Researcher: The target is the nuclear-export cofactor Arc1-like N-terminal domain-containing protein from Cucujiformia.

Target sequence: MSATTPFLQKVSKLLKVPISNIIQAPGLVISCTINGKTFSGTLNIISTLLTASKSNLAGKDDLEKLQIYQWIEYAMVYAVQCNSVHNIQQILTELNSVLAERTFIASYGNITIADVLLYYILHGLMESLVYLEKEKFIHVSRWFNNIQQDSNIRQNNKIIDFRSNFLVNLAPARHF

Starting minibinder: PTVDEMSRAVLRRLDGTFEGRMFVALFRAPRNTLASGAMSAEALDRAYREYVERAYEEYVVNA

In silico complex, binder last:
């Protein structure tokens, strides 16, 4: 799981909860120290960071929290692998379909850690897309562009250009 | 129908789809939620039941 260490560091910085002793041995579960205690597993680490920071990215109610964890599981199983040519098309197609009806991935009204985590995971991929591909996955492009406008979330990531004219004509459908 | 019956009906309807993979991910998340202390067992049970009921209405009843 070497691909998740940089994202955990960005989440730690965003939430202002220090992590240390990040250990990712090949074939082993990632672990780190938060507030003097050791935690293992990416989902467990993120959940602990959300709790320690009392962040509003953790969902407003219990159903939203469950959906956030559902999306984090998706991110860990599928989206981390989006460096594979075979997975890129499938991941972008699936996300584009979901985002056609939503502004944010796990909540209809609010940004959550699920959006932030997926933004970090997908940054390299979105940077590599030519404009035709960004237009093909237009709902992903709109969503990504929206998230990257927050400098606290973006941190040192480059702002990716989406030729915003095609995004002006697309508003997400609201659906519950 | 019981929560178990609804869950099985949803899984059958969504077999092989993205939505089905997301629904399966729901069963993996509860252990991590309890382990982190983010939700009590009672809160998790209510949220899980609510999610399953909504999925059943969307994918089985109203499909």

Modeller: All structures and binding outcomes here are computer predictions, not measurements.

Researcher: The first binder mutant changes arginine 21 to alanine, asparagine 32 to serine and alanine 43 to arginine. On the target, Arg21 meets Tyr78 and salt-bridges Glu94, Asn32 meets Leu43, and Ala43 grazes Asp62. Gain, loss or wash?

Modeller: A large predicted loss, with no reliable bound structure. Losing the salt bridge may matter, though three substitutions share the blame. The starting design remains the reference.

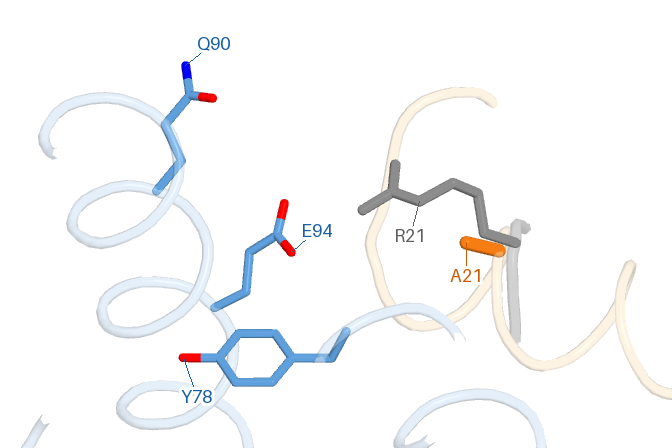
Arginine 21 to alanine near Tyr78 and Glu94, with the old side chain gray, the new orange and target residues blue. These views use one predicted model apiece and draw its polar contacts as dashes; the text goes by what most predictions agree on, which may be fewer bonds.

Researcher: How does alanine 25 to methionine stack up? This helix 2 alanine touches the target's Glu73.

Modeller: Ahead in predicted binding, so it becomes the reference. Met25 reaches the target's Gln70, Glu73, Tyr74, Val77 and Tyr78. Its long, flexible side chain probably covers nonpolar surface that alanine leaves open.

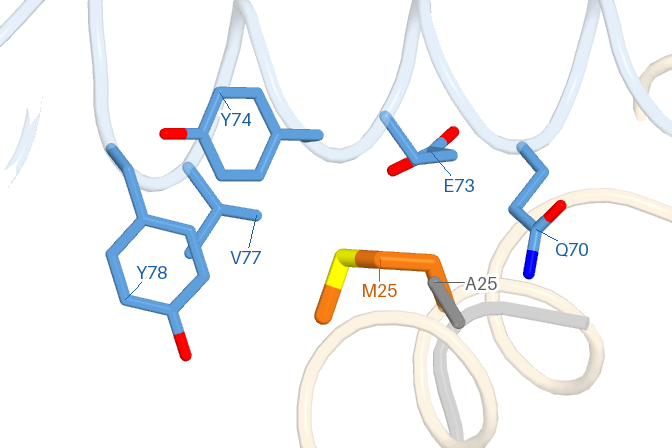
Alanine 25 to methionine, with target Gln70, Glu73, Tyr74, Val77 and Tyr78.

Researcher: What do alanine 38 to lysine and alanine 47 to valine do to affinity? Ala38, in a loop, skims target residues including Tyr69; Ala47, in helix 3, meets Asp62 and Leu66.

Modeller: They reduce predicted affinity. Lys38 hydrogen-bonds to the target's Thr48 and Val47 adds Leu63, but binder Met39 loses Tyr69 and binder Tyr51 stops packing against Gln70. The added bulk may displace these neighbours.

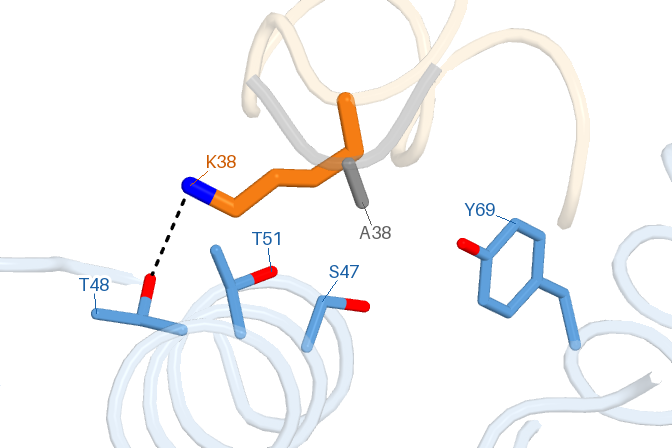
Alanine 38 to lysine, with target Ser47, Thr48 and Tyr69.

Researcher: Next are leucine 44 to phenylalanine and tyrosine 51 to leucine. Leu44 grazes the target's Leu66; Tyr51 meets Leu63 and Gln67 and hydrogen-bonds to Gln70. Is binding kept, gained or lost?

Modeller: A gain is expected, and both carry forward. Both new residues rest against the target's Leu66, while Leu51 retains Leu63 and Gln67. Better hydrophobic packing may outweigh the lost hydrogen bond.

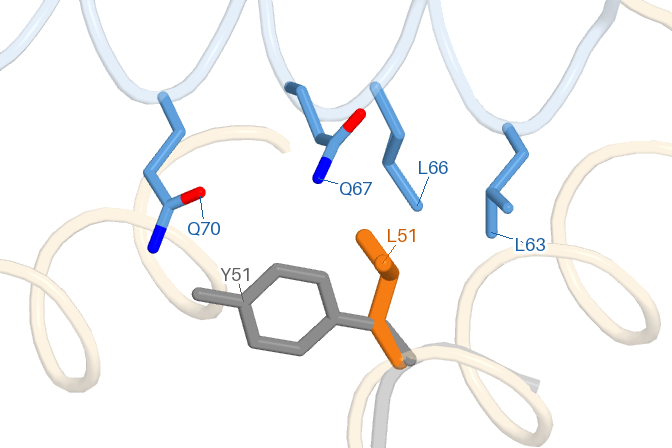
Tyrosine 51 to leucine, with target Leu63, Leu66, Gln67 and Gln70.

Researcher: Do methionine 25 to tyrosine and tyrosine 48 to phenylalanine weaken or strengthen association? Met25 spans the target's Gln70, Glu73, Tyr74 and Val77; Tyr48 brushes Leu66.

Modeller: Neither, in the prediction, so the reference stands. Tyr25 keeps those partners except Val77, and Phe48 still only brushes Leu66. The ring seems tolerated at 25.

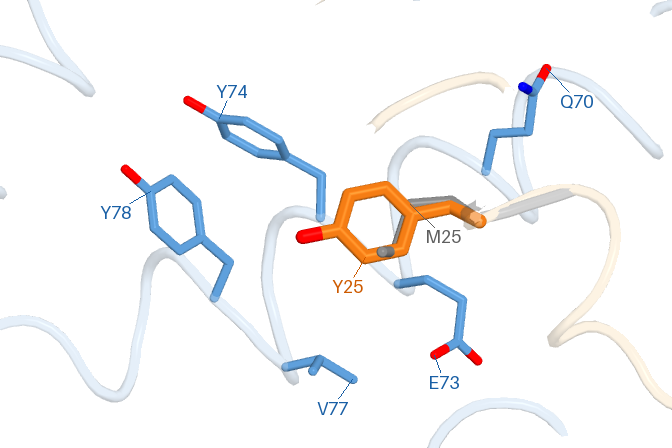
Methionine 25 to tyrosine, with target Gln70, Glu73, Tyr74 and Val77.

Researcher: Take methionine 25 to isoleucine, phenylalanine 44 to methionine and alanine 47 to phenylalanine. Met25 covers that same patch, Phe44 meets the target's Leu66, and Ala47 meets Asp62 and Leu63. Gain, loss or wash?

Modeller: A heavy predicted loss, with no dependable placement on the target. A ring may not fit at closely packed position 47, but that substitution isn't isolated.

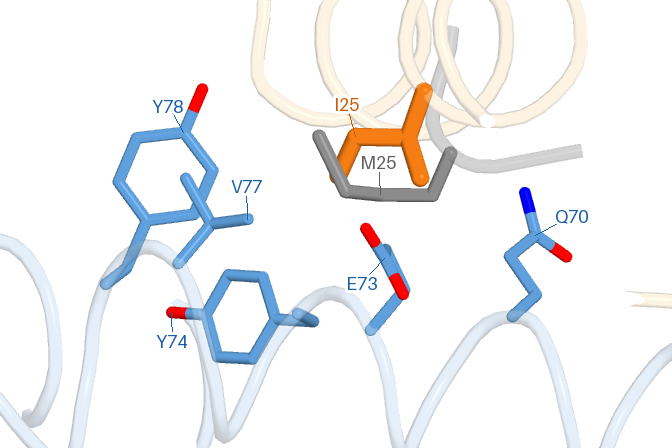
Methionine 25 to isoleucine, with target Glu73, Tyr74 and Val77.

Researcher: How do methionine 25, leucine 26 and leucine 34, each to phenylalanine, compare with the reference? Met25 lies by the target's Tyr74, Leu26 touches Leu66, and Leu34 has no stable partner.

Modeller: Far behind in modelled binding. Phe25 adds the target's Tyr78, but Phe26 trades Leu66 for Gln70, and binder Arg28 stops packing against Glu73 and Val77. Since tyrosine is tolerated at 25, crowding at 26 is a plausible suspect.

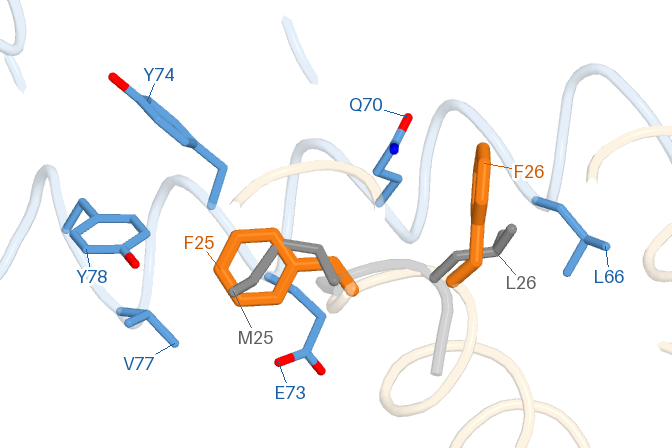
Methionine 25 and leucine 26 to phenylalanine, with target Leu66, Gln70, Tyr74 and Tyr78.

Researcher: What about affinity with valine 24 to isoleucine and proline 30 to tyrosine? Neither helix 2 residue consistently touches the target.

Modeller: Predicted affinity rises, making this the reference. Ile24 stays off the interface and Tyr30 only grazes the target's Leu66. Binder Met25, Phe44 and Tyr48 gain Tyr78, Tyr69 and Leu66 respectively, though some other contacts go. Removing proline may steady the helix, an indirect benefit.

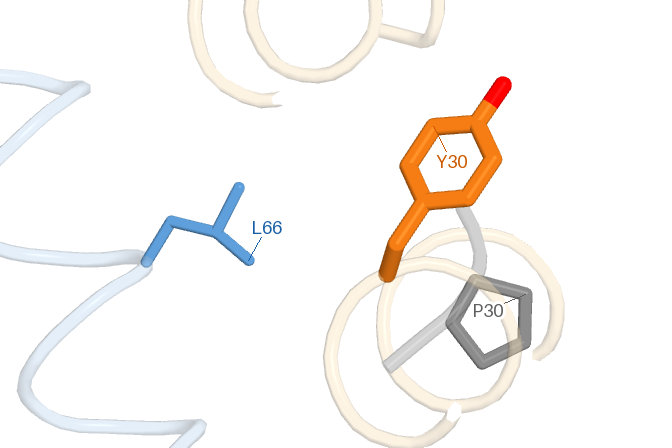
Proline 30 to tyrosine, with target Leu66.

Researcher: Ala43 in helix 3 grazes the target's Asp62. Does alanine 43 to lysine keep, gain or lose binding?

Modeller: It is expected to keep it, and isn't adopted. Lys43 leans on Asp62 without a salt bridge, while binder Ala47 loses the target's Leu66, perhaps an even trade.

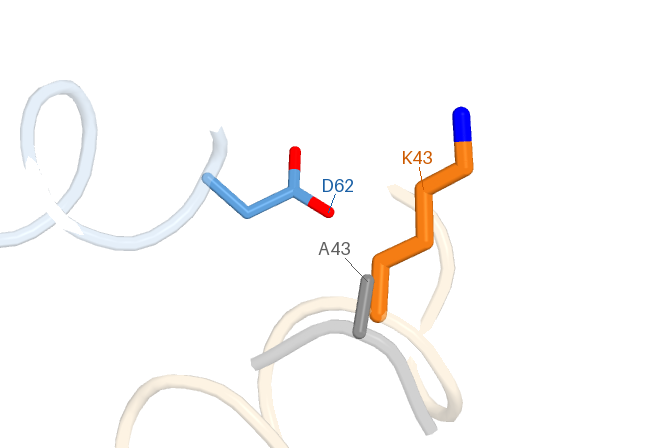
Alanine 43 to lysine, with target Asp62.

Researcher: Do methionine 22 to lysine and asparagine 32 to valine weaken or strengthen association? Met22 lies against the target's Gln70, Trp71 and Tyr74; Asn32 now hydrogen-bonds to Glu73.

Modeller: They weaken it greatly in the prediction. Lys22 keeps a backbone hydrogen bond to Gln70 but loses Tyr74, and Val32 exchanges Glu73 for the target's Leu43. Placing a charge against aromatic rings is probably costly, though Val32 may contribute.

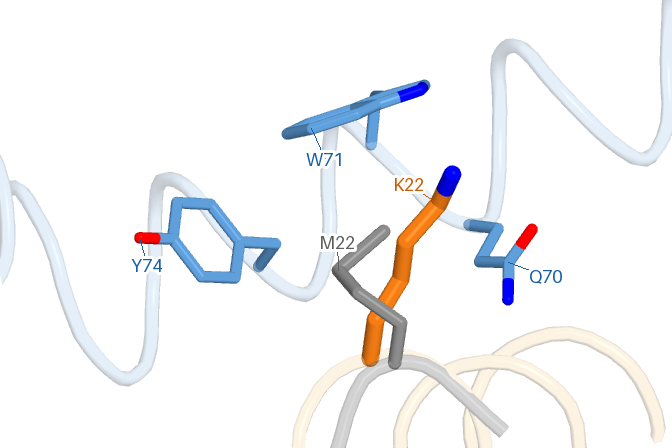
Methionine 22 to lysine, with target Gln70, Trp71 and Tyr74.

Researcher: Now alanine 43 to lysine comes with glutamate 50 to histidine. Ala43 skims the target's Asp62, and Glu50 touches Leu63. Gain, loss or wash?

Modeller: A predicted wash. Lys43 again meets Asp62 and His50 keeps Leu63, suggesting that position 50 needs no negative charge.

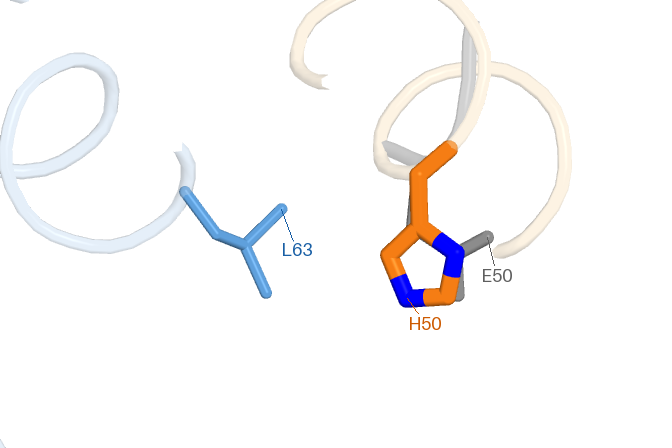
Glutamate 50 to histidine, with target Leu63.

Researcher: How does asparagine 32 to aspartate with glutamate 50 to histidine stack up? The old residues contact the target's Glu73 and Leu63 respectively.

Modeller: Roughly level in computed binding. His50 keeps Leu63, while Asp32 loses the hydrogen bond and sits near the like-charged Glu73. The contacts don't explain why this costs so little.

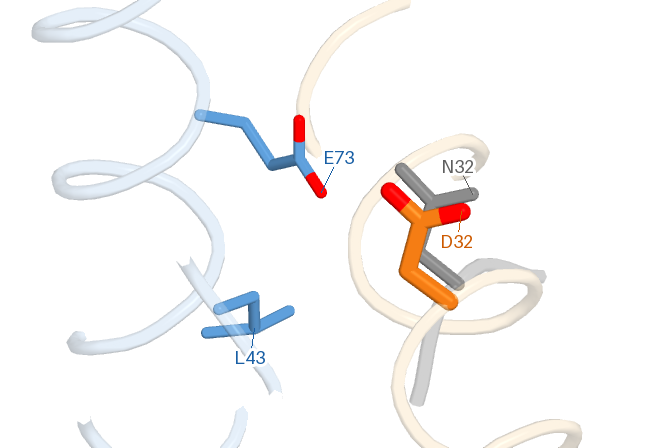
Asparagine 32 to aspartate, with target Leu43 and Glu73.

Researcher: What does aspartate 15 to glutamate do to affinity? This loop residue has no lasting target contact.

Modeller: It leaves predicted affinity about the same. Glu15 keeps the charge and also stays off the interface.

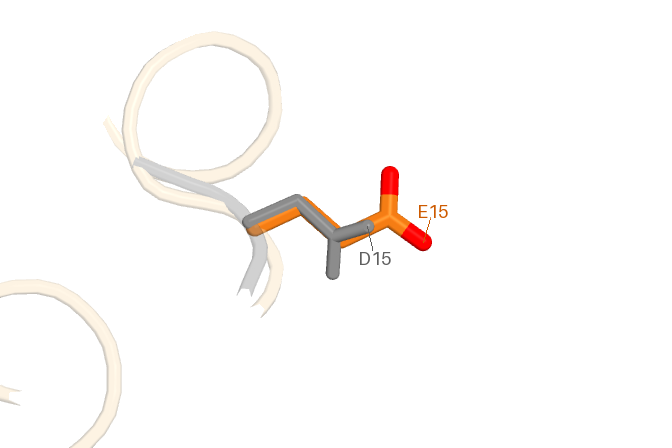
Aspartate 15 to glutamate, with no target residue near enough to draw.

Researcher: Do alanine 29 to asparagine and phenylalanine 44 to tryptophan keep, gain or lose binding? Both old residues touch the target's Tyr69.

Modeller: A large loss is expected. Asn29 adds the target's Glu73, and Trp44 shifts to Leu66. Binder Met25, Ala47 and Tyr48 lose Tyr78, Leu63 and Leu66 respectively, despite gains elsewhere. Either larger side chain could be disturbing the fit.

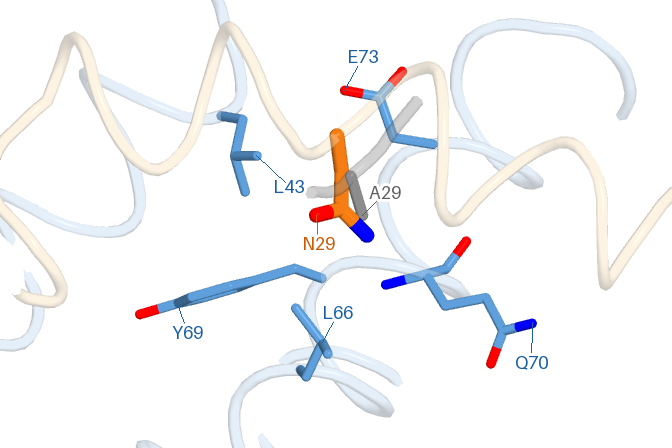
Alanine 29 to asparagine, with target Tyr69, Gln70 and Glu73.

Researcher: Consider proline 1 to methionine, alanine 43 to lysine and phenylalanine 44 to alanine. Pro1 has no steady partner, Ala43 grazes the target's Asp62, and Phe44 meets Tyr69. Weaker or stronger?

Modeller: Stronger, as modelled, and all three enter the reference. Met1 makes no steady contact, Lys43 meets Asp62, and Ala44 only brushes Leu66. Binder Ala38 and Met39 now reach Tyr69, while binder Thr33 leaves it. Lys43 alone is neutral, so removing the ring may let the loop settle, though that isn't isolated.

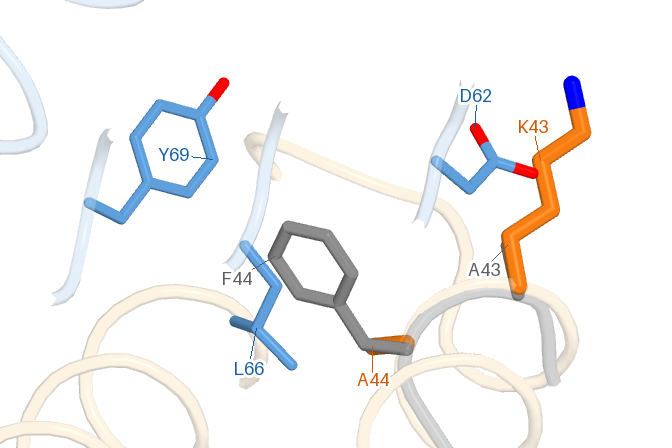
Phenylalanine 44 to alanine and alanine 43 to lysine, with target Asp62, Leu66 and Tyr69.

Researcher: Next come arginine 21 to tyrosine, leucine 26 to tryptophan and methionine 39 to valine. On the target, Arg21 holds Tyr78 and Glu94, Leu26 meets Leu66 and Gln70, and Met39 meets Asp62 and Tyr69. Gain, loss or wash?

Modeller: A severe predicted loss, with no trustworthy complex. Removing the salt bridge and enlarging position 26 both echo earlier losses, but their effects can't be separated from Val39's.

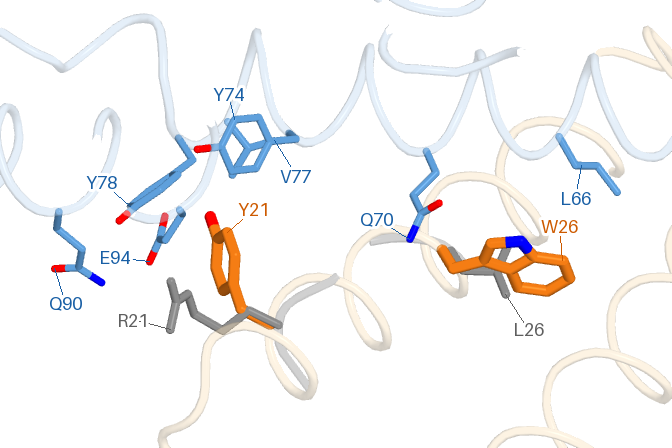
Arginine 21 to tyrosine and leucine 26 to tryptophan, with target Leu66, Gln70, Tyr78 and Glu94.

Researcher: How do methionine 22 to phenylalanine and methionine 25 to leucine compare? Met22 contacts the target's Gln70, Trp71 and Tyr74; Met25 contacts Glu73, Tyr74, Val77 and Tyr78.

Modeller: About level in predicted binding, so the reference stays. All those contacts survive, suggesting that both sites accept other hydrophobic shapes.

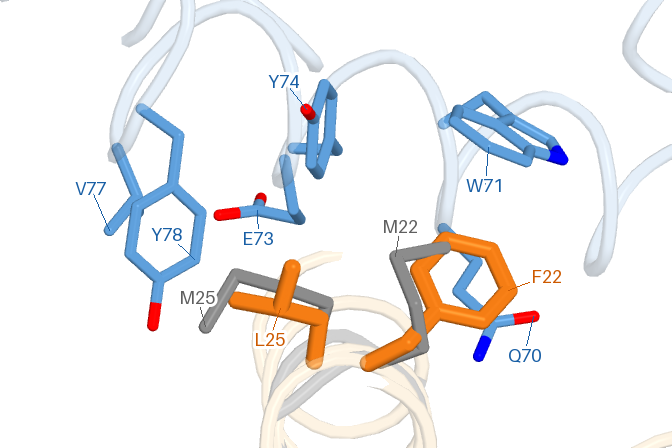
Methionine 22 to phenylalanine and methionine 25 to leucine, with target Trp71, Tyr74, Val77 and Tyr78.

Researcher: What do lysine 43 to valine and alanine 44 to leucine do to affinity? Lys43 meets the target's Asp62, and Ala44 skims Leu66.

Modeller: Predicted affinity barely moves. Val43 keeps Asp62, so charge seems unnecessary there. Leu44 rests on Leu66 as binder Ala47 loses it, possibly cancelling out.

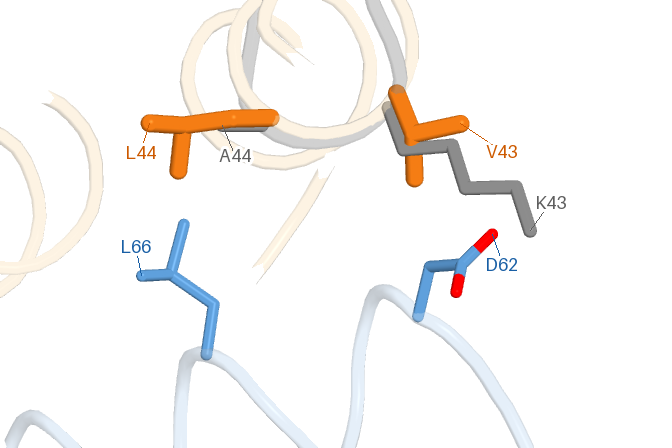
Lysine 43 to valine and alanine 44 to leucine, with target Asp62 and Leu66.

Researcher: Which design is best overall, and what does this target want?

Modeller: The best carries Met1, Ile24, Met25, Tyr30, Lys43, Ala44 and Leu51. It has a confidently modelled interface and far better predicted binding than the start.

Final sequence: MTVDEMSRAVLRRLDGTFEGRMFIMLFRAYRNTLASGAMSAEKADRAYRELVERAYEEYVVNA

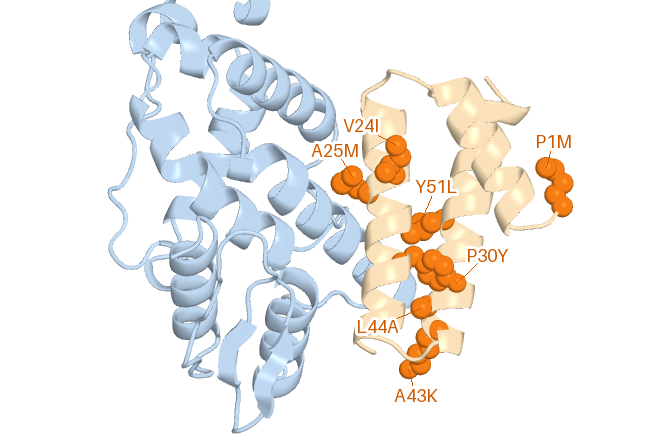
The final complex, target pale blue and binder pale orange, with side chains changed from the start as orange spheres.

The predictions favor hydrophobic side chains at binder positions 22 and 25, against the target's Trp71, Tyr74, Val77 and Tyr78. Methionine at 25 is the one isolated gain. Binder Phe18, never varied, adjoins this patch, while Arg21 and Arg28 form salt bridges with the target's Glu94 and Glu73.

They also favor binder leucines at 26 and 51 around the target's Leu66 and Leu63, alanines at 29, 38 and 47, and no proline at 30. Binder positions 15, 43 and 50 look permissive. Avoid losing Arg21, putting a charge at 22, or placing large rings at 26 or 47, bearing in mind that each warning comes from mutants with several substitutions.